# Antibody Fv variants against an HTH cro/C1-type domain-containing protein

The target is an HTH cro/C1-type domain-containing protein: MPPEDEHRVQVHLDRLLAERGMTLSELAARVGITVVNLSVLKNDRAKAIRFSTLTAICRELDCQPGDLLSVRDH

The starting Fv, numbered sequentially along each chain: VH: EVQLVQSGAEVKKPGSSVKVSCKASGYTFTDYWIHWVRQAPGQGLEWIGEIDPDSGRTNYNQKFKDRATLTVDKSTSTAYMELSSLRSEDTAVYYCARALGFFGGDAEFGIWGQGTLVTVSS VL: DIQMTQSPSSVSASVGDRVTITCKASQGIDVELAWYQQKPGKSPKLLIYAANNLYSGVPSRFSDSGSGTDFTLTISSLQPEDFATYFCQQFYDKLITFGGGTKVEIK

Folding the sequences together gives this model.
């Protein structure tokens, strides 16, 4: 198998926001980070997420990390 | 100081290809996506696509998917945009750009190359 | 695709005037929008992003307003260096799109 050149993490932020009737800007304000940082995450452009950020997002969305992130098979 | 320096202007015939380079300096090249945007004379801006220099992952505007190829050379911190099957409507200034965000994937472009004029004429 | 519609396409103004430029998205984009200034022969320069975040070095006479679909860039008192073309850009989805531009000309 050739080596993997990219991560397979999916981010479900759009779905979680829609389920809660919350906008990205509302979440950004509650977490205390920029809309730009959340947009990067939402659009699968993020290379990493800090655990403190992950904790804050999950707290505001009332979810677990496994609800926000999953790993694609392929 | 963060810089993106592009290759010089090109004059091309219809049906040929062009490859524009974009050399990055002043930051860790593999930390940020490189975007490509073009502007025809007197016109607005059109996004071509993006490449993550770390992984080589690309996303293209569907309009260019069959003709554009984005690549990088990590050893020289240089991004490349190749556009094939050139037509006169491909005459434009081509820009590379990098976003502001420290996390590497933002799409509000704070850093731009100086632009490369590509002229396609018979 | 999210289409960005700017108006007007041009405006003639004098130094000291208040100038407003509008940008309308074909669907809701929250505040995921950026504004650029471009002078002839130069690369675009980022002005404002994500609802009134002024990029470093941008004068406070520039501001924006709006969310959802309707956005406005305001120059409170036009200066000689502000005669340029202005573009909006959405970063709501992966496919990046720009407005058609608004040229601000000397009256």
């Amino acid at each position: 198998m050739p080596p993997e050149d990219e991560h397979r993490v999916q981010v479900h932020l759009d779905r979680l926001l829609a389920e809660r009737g919350m906008t990205l800007s509302e979440l950004a304000a509650r977490v205390g980070i920029t809309v730009v940082n959340l947009s990067v995450l939402k659009n699968d452009r993020a290379k990493a997420i800090r655990f403190s950020t992950l904790t804050a997002i999950c707290r505001e969305l009332d979810c677990q990390p496994g609800d926000l992130l999953s790993v694609r098979d392929h | 100081e963060v810089q993106l320096v592009q290759s010089g202007a090109e004059v091309k015939k219809p049906g040929s290809s062009v490859k524009v380079s974009c050399k990055a300096s002043g930051y860790t090249f593999t930390d940020y996506w490189i975007h490509w945007v073009r502007q025809a004379p007197g016109q607005g801006l059109e996004w071509i696509g993006e490449i993550d220099p770390d992984s080589g992952r690309t996303n293209y505007n569907q309009k260019f998917k069959d003709r554009a190829t984005l690549t990088v050379d990590k050893s020289t911190s240089t991004a490349y945009m190749e556009l094939s099957s050139l037509r006169s409507e491909d005459t434009a200034v081509y820009y590379c750009a990098r976003a502001l965000g420290f996390f590497g994937g933002d799409a509000e472009f704070g850093i731009w190359g100086q632009g490369t004029l590509v002229t396609v004429s018979s | 695709d999210i289409q960005m519609t700017q108006s007007p396409s041009s405006v003639s103004a004098s130094v000291g005037d208040r100038v407003t430029i509008t940008c309308k998205a074909s669907q809701g984009i929250d505040v995921e929008l950026a504004w650029y200034q471009q002078k002839p022969g130069k690369s675009p320069k980022l002005l404002i992003y994500a609802a009134n975040n002024l990029y470093s070095g941008v004068p406070s006479r520039f501001s924006d307003s709006g969310s959802g679909t309707d956005f406005t860039l305001t120059i409170s008192s036009l200066q000689p260096e502000d005669f340029a073309t202005y573009f909006c850009q959405q970063f709501y989805d992966k496919l990046i799109t720009f407005g058609g531009g608004t040229k601000v000309e000397i009256k």

All structures and binding outcomes here come from prediction, not experiment.

Round 1. VH S55→R with VL A50→W is predicted to underperform the running best, here the starting Fv. VH S55 rests against target E6 and VL A50 against target V35, but the variant cannot be placed reliably. Either larger side chain may crowd the interface.

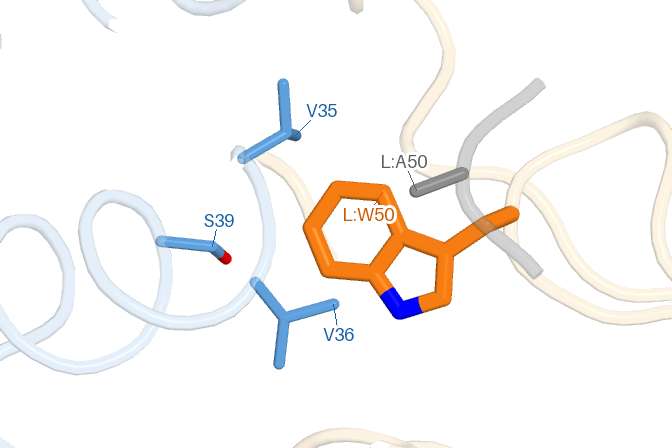
VL A50→W near target V35, V36 and S39, with the old side chain gray, the new one orange and target residues blue. These views use one predicted model apiece and draw its polar contacts as dashes; only those that persist from model to model count as bonds in the text.

Round 2. The binder bearing VL K94→E is expected to stick to the target worse than the running best. The lysine lies against target N43 and D44, forms a salt bridge with D44 and hydrogen-bonds through its backbone to target R45. The variant has no dependable pose, plausibly because like charges now face each other.

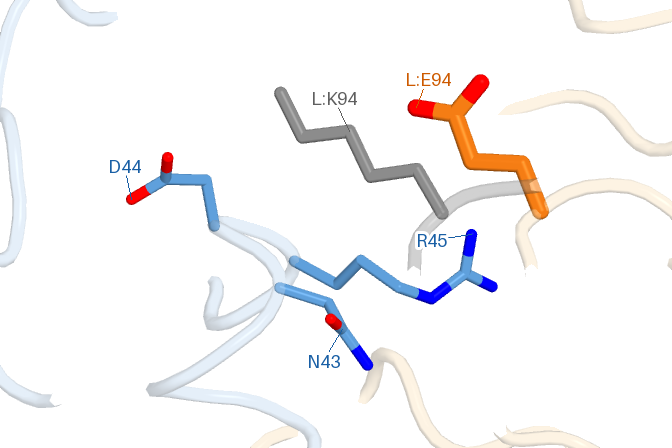
VL K94→E near target N43, D44 and R45.

Round 3. Once VH W33→T is in the sequence, predicted affinity is lower. The tryptophan lies against target R45 and hydrogen-bonds to its backbone. Threonine is probably too short to do either, and no convincing complex emerges.

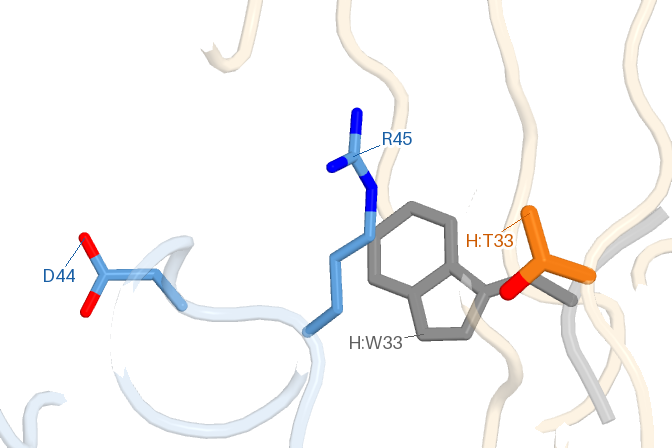
VH W33→T near target D44 and R45.

Round 4. The variant with VH F102→E and VH G105→S shows essentially unchanged predicted binding. VH 102 goes from no consistent contact to grazing target N37, while either residue at VH 105 only brushes target V40 and R45. VH S55 gains contact with target D5, without evident benefit. Neither mutation is kept.

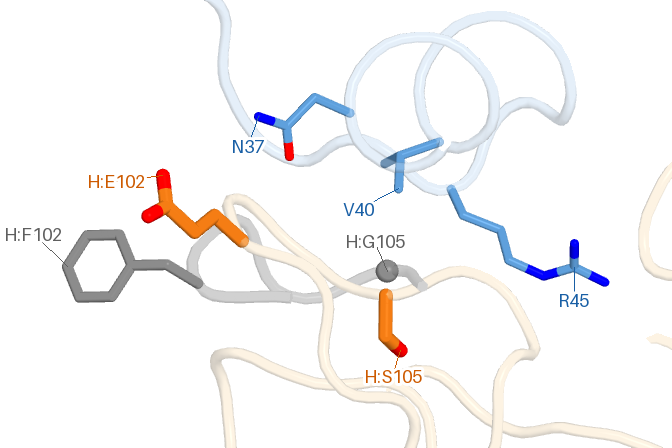
VH F102→E and VH G105→S near target N37, V40 and R45.

Round 5. In modelled binding, VH R57→K is neither a clear gain nor a clear loss. The arginine skims target E6, H7 and D44, whereas the lysine settles against E6. Retaining a positive charge beside these acidic residues may explain the tolerance. The running best stays.

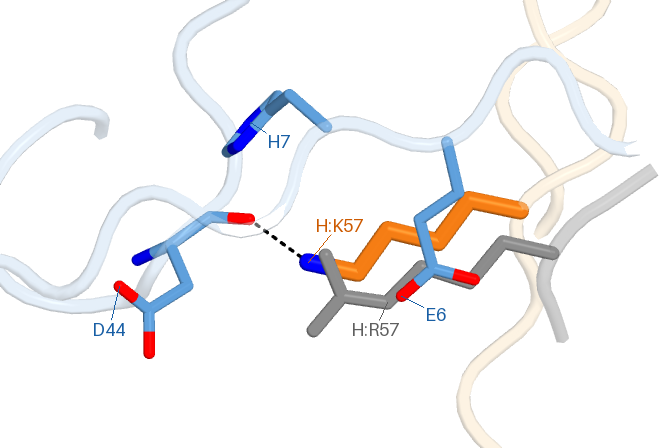
VH R57→K near target E6, H7 and D44.

Round 6. VL K94→Y is predicted to underperform the running best. Tyrosine cannot replace the salt bridge to target D44, and the variant's placement is uncertain. Together with round 2, this suggests that the site needs a positive charge, beyond simply avoiding a negative one.

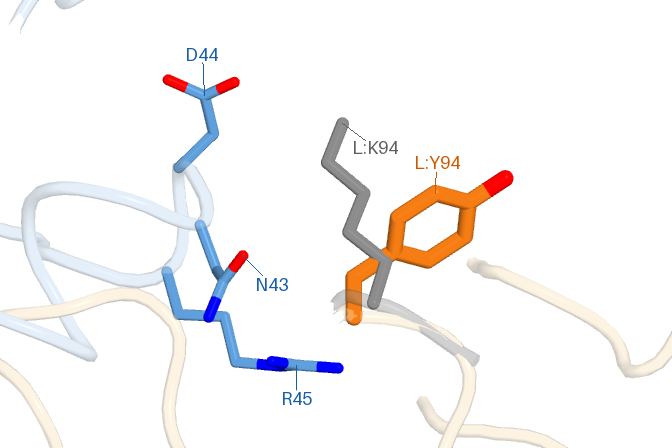
VL K94→Y laid onto the earlier design's pose, near target N43, D44 and R45.

Round 7. The binder bearing VH G105→I is expected to hold the target about as well as the running best. Glancing contact with target V40 and R45 gives way to glancing contact with target N37, and VH E108 stops resting on target V36. The added bulk apparently finds no pocket and is not kept.

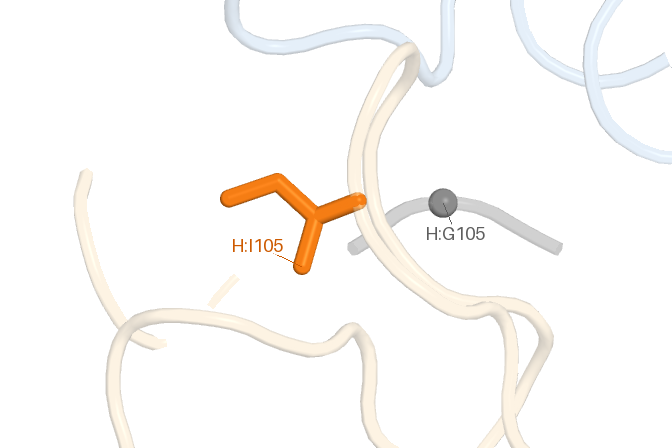
VH G105→I, with the old binder laid onto the new pose and no target residue close enough to draw.

Round 8. With VH E50→Q in place, computed affinity is lower. The glutamate forms a salt bridge with target R45, while the variant has no reliable bound arrangement. Glutamine is similar in shape but neutral, so the charge is probably what matters.

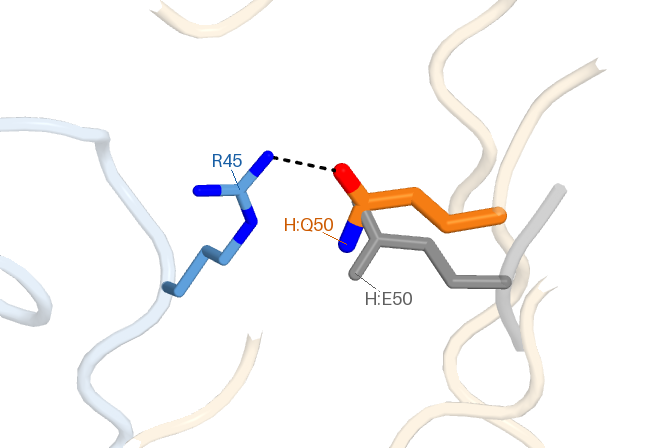
VH E50→Q near target R45.

Round 9. The variant with VH F102→E and VH D106→G shows far better predicted binding and becomes the running best. VH D106 presses against target V36 and V40, whereas the glycine only grazes V40. VH E102 brushes target N37, where the phenylalanine has no lasting contact. Burying a carboxylate against valines costs hydration without supplying a partner, so removing it plausibly helps. The level result of round 4, which also includes VH F102→E, points toward VH D106→G, though neither mutation is tested alone.

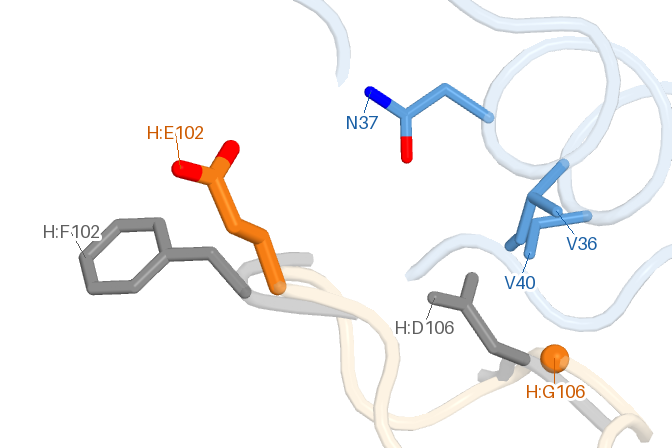
VH F102→E and VH D106→G near target V36, N37 and V40.

Round 10. In predicted binding, VH P53→A with VL D93→S is roughly level with the running best. Neither residue at VH 53 consistently reaches the target, and both at VL 93 just skim target N43. VH F103 gains contact with target A48 and R50, to no apparent advantage. The pair is dropped.

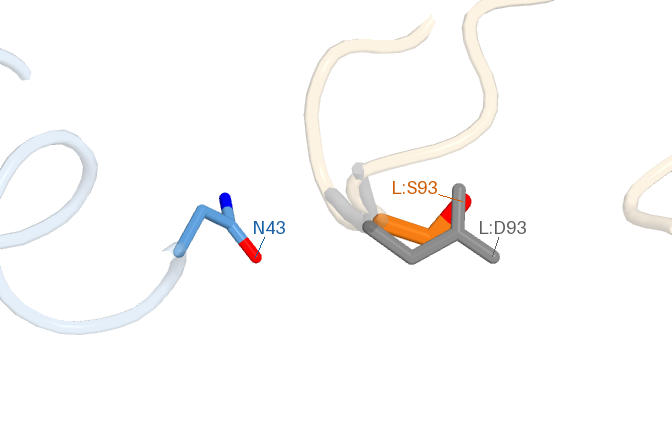
VL D93→S near target N43.

Round 11. VH F103→D with VH G105→S is predicted to roughly match the running best. Contact between VH 103 and target N37 loosens, VH 105 still brushes target V40 and R45, and VH R57 loses a hydrogen bond to the backbone of target D44. The aromatic ring seems dispensable in this setting. Neither mutation is carried forward.

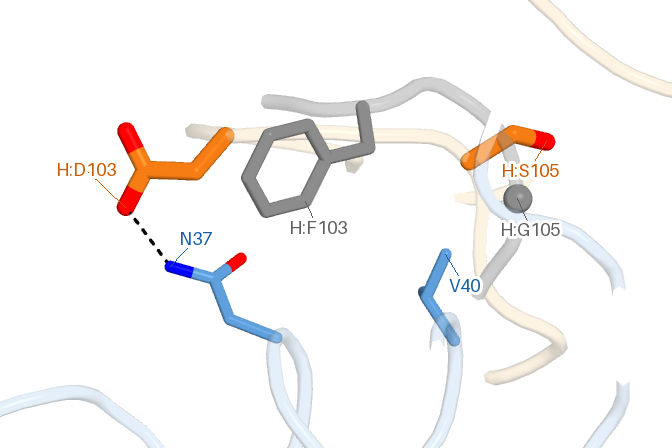
VH F103→D and VH G105→S near target N37 and V40, with the old binder laid onto the new pose.

Round 12. The binder bearing VH D52→T and VL D93→T is expected to stick better than the running best, and replaces it. At VH 52, a salt bridge to target K47 becomes a hydrogen bond. VH D54 takes over the bridge, and VH T30 loses its backbone hydrogen bond to that lysine. VL 93 still only skims target N43. The rearrangement around target K47 may explain the gain, but the two mutations are not separated.

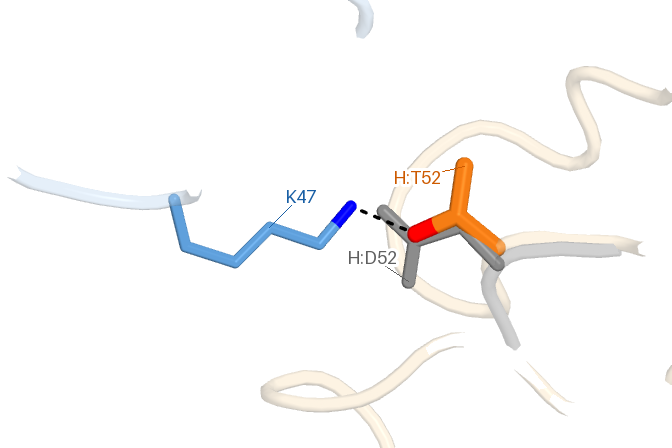
VH D52→T near target K47.

Round 13. Once VH F103→K and VL K94→L are in the sequence, predicted affinity is lower. In the running best, VH F103 lies against target A48 and R50 and shares a backbone-to-backbone hydrogen bond with target K47; the new lysine merely rests against K47. VL L94 keeps the backbone hydrogen bond to target R45 but loses the contact with target N43 and the bridge to target D44. That loss fits rounds 2 and 6, although adding a lysine near basic target residues may also hurt.

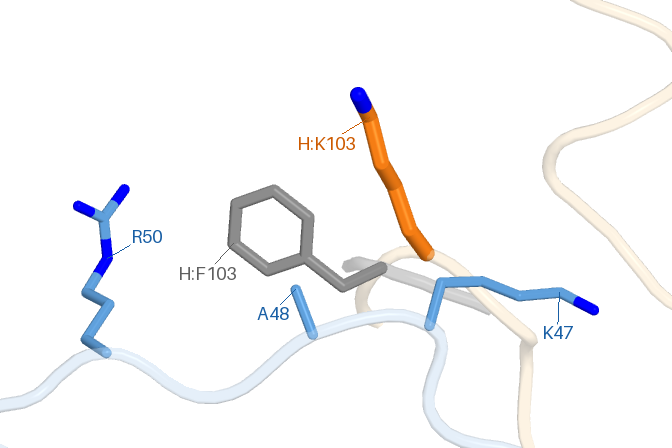
VH F103→K near target K47, A48 and R50.

Round 14. The VH A107→W variant shows far poorer predicted binding. The alanine only just reaches target R45, and the variant cannot be positioned with confidence. Tryptophan probably does not fit: light contact need not mean spare room.

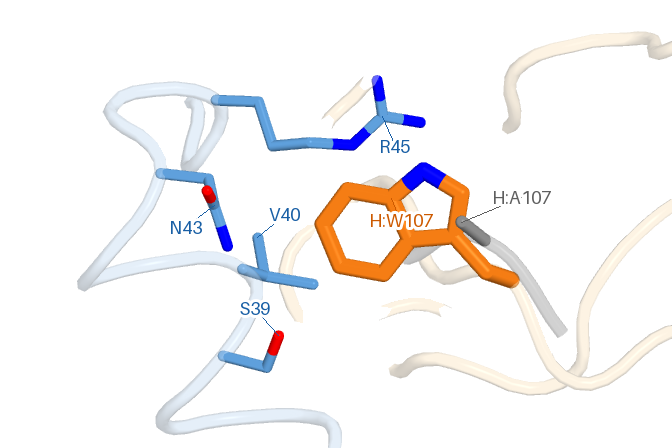
VH A107→W near target S39, V40, N43 and R45.

Round 15. In modelled binding, VH E108→I is an improvement over the running best and is kept. The glutamate sits against target V36, which the isoleucine only grazes, so the gain may reflect removing charge from a nonpolar surface rather than tighter packing. Elsewhere, VH F103 trades its backbone hydrogen bond with target K47 for packing against target A46 and K47. VL D30 gains contact with target T23, and VL E32 loses its hydrogen bond to target S39.

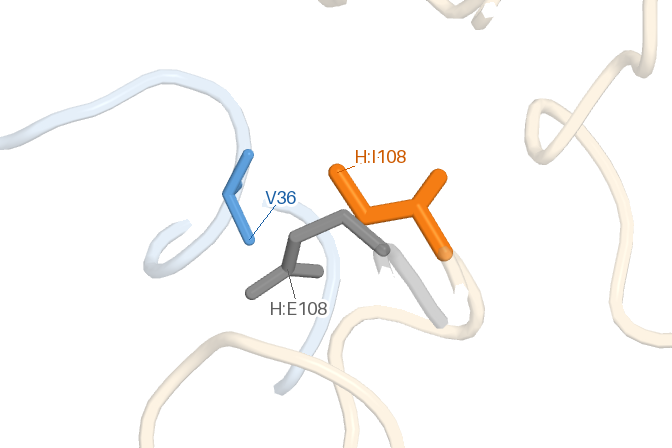
VH E108→I near target V36.

The overall best carries VH D52→T, VH F102→E, VH D106→G, VH E108→I and VL D93→T. It has a confidently modelled interface and is predicted to bind far better than the starting Fv.

Its sequence: VH: EVQLVQSGAEVKKPGSSVKVSCKASGYTFTDYWIHWVRQAPGQGLEWIGEITPDSGRTNYNQKFKDRATLTVDKSTSTAYMELSSLRSEDTAVYYCARALGEFGGGAIFGIWGQGTLVTVSS VL: DIQMTQSPSSVSASVGDRVTITCKASQGIDVELAWYQQKPGKSPKLLIYAANNLYSGVPSRFSDSGSGTDFTLTISSLQPEDFATYFCQQFYTKLITFGGGTKVEIK

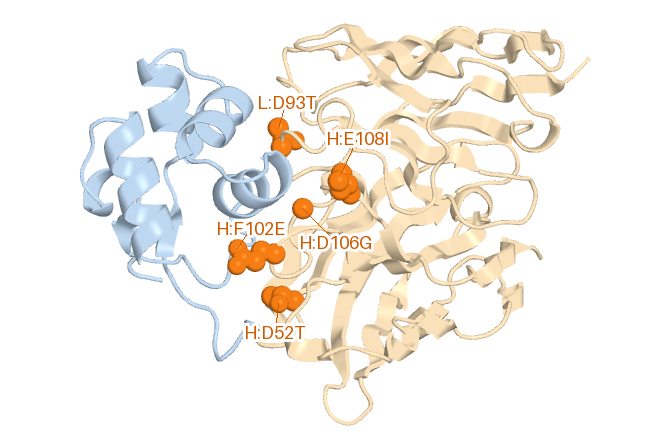
The whole final complex, with the target pale blue, the binder pale orange and side chains that differ from the start as orange spheres.

The predictions favor matched charges along the target loop from D44 to K47. Target D44 calls for a positive side chain at VL 94, and target R45 for an acid at VH 50 and a large ring that donates a hydrogen bond at VH 33. In the best design, target K47 pairs with VH T52 and D54, and target E6 with VH R57. VL D30 and E32 add polar contacts with target S25 and K42 respectively, though no round tests them.

Around target V35, V36 and V40, the predictions favor uncharged residues, such as glycine at VH 106 and isoleucine at VH 108, alongside the retained VL V31, Y49 and A50. VH 105 tolerates several side chains. The predictions argue against acids facing these valines, against losing the charge at VH 50 or VL 94, and against great bulk at VH 107 and possibly at VL 50 or VH 55.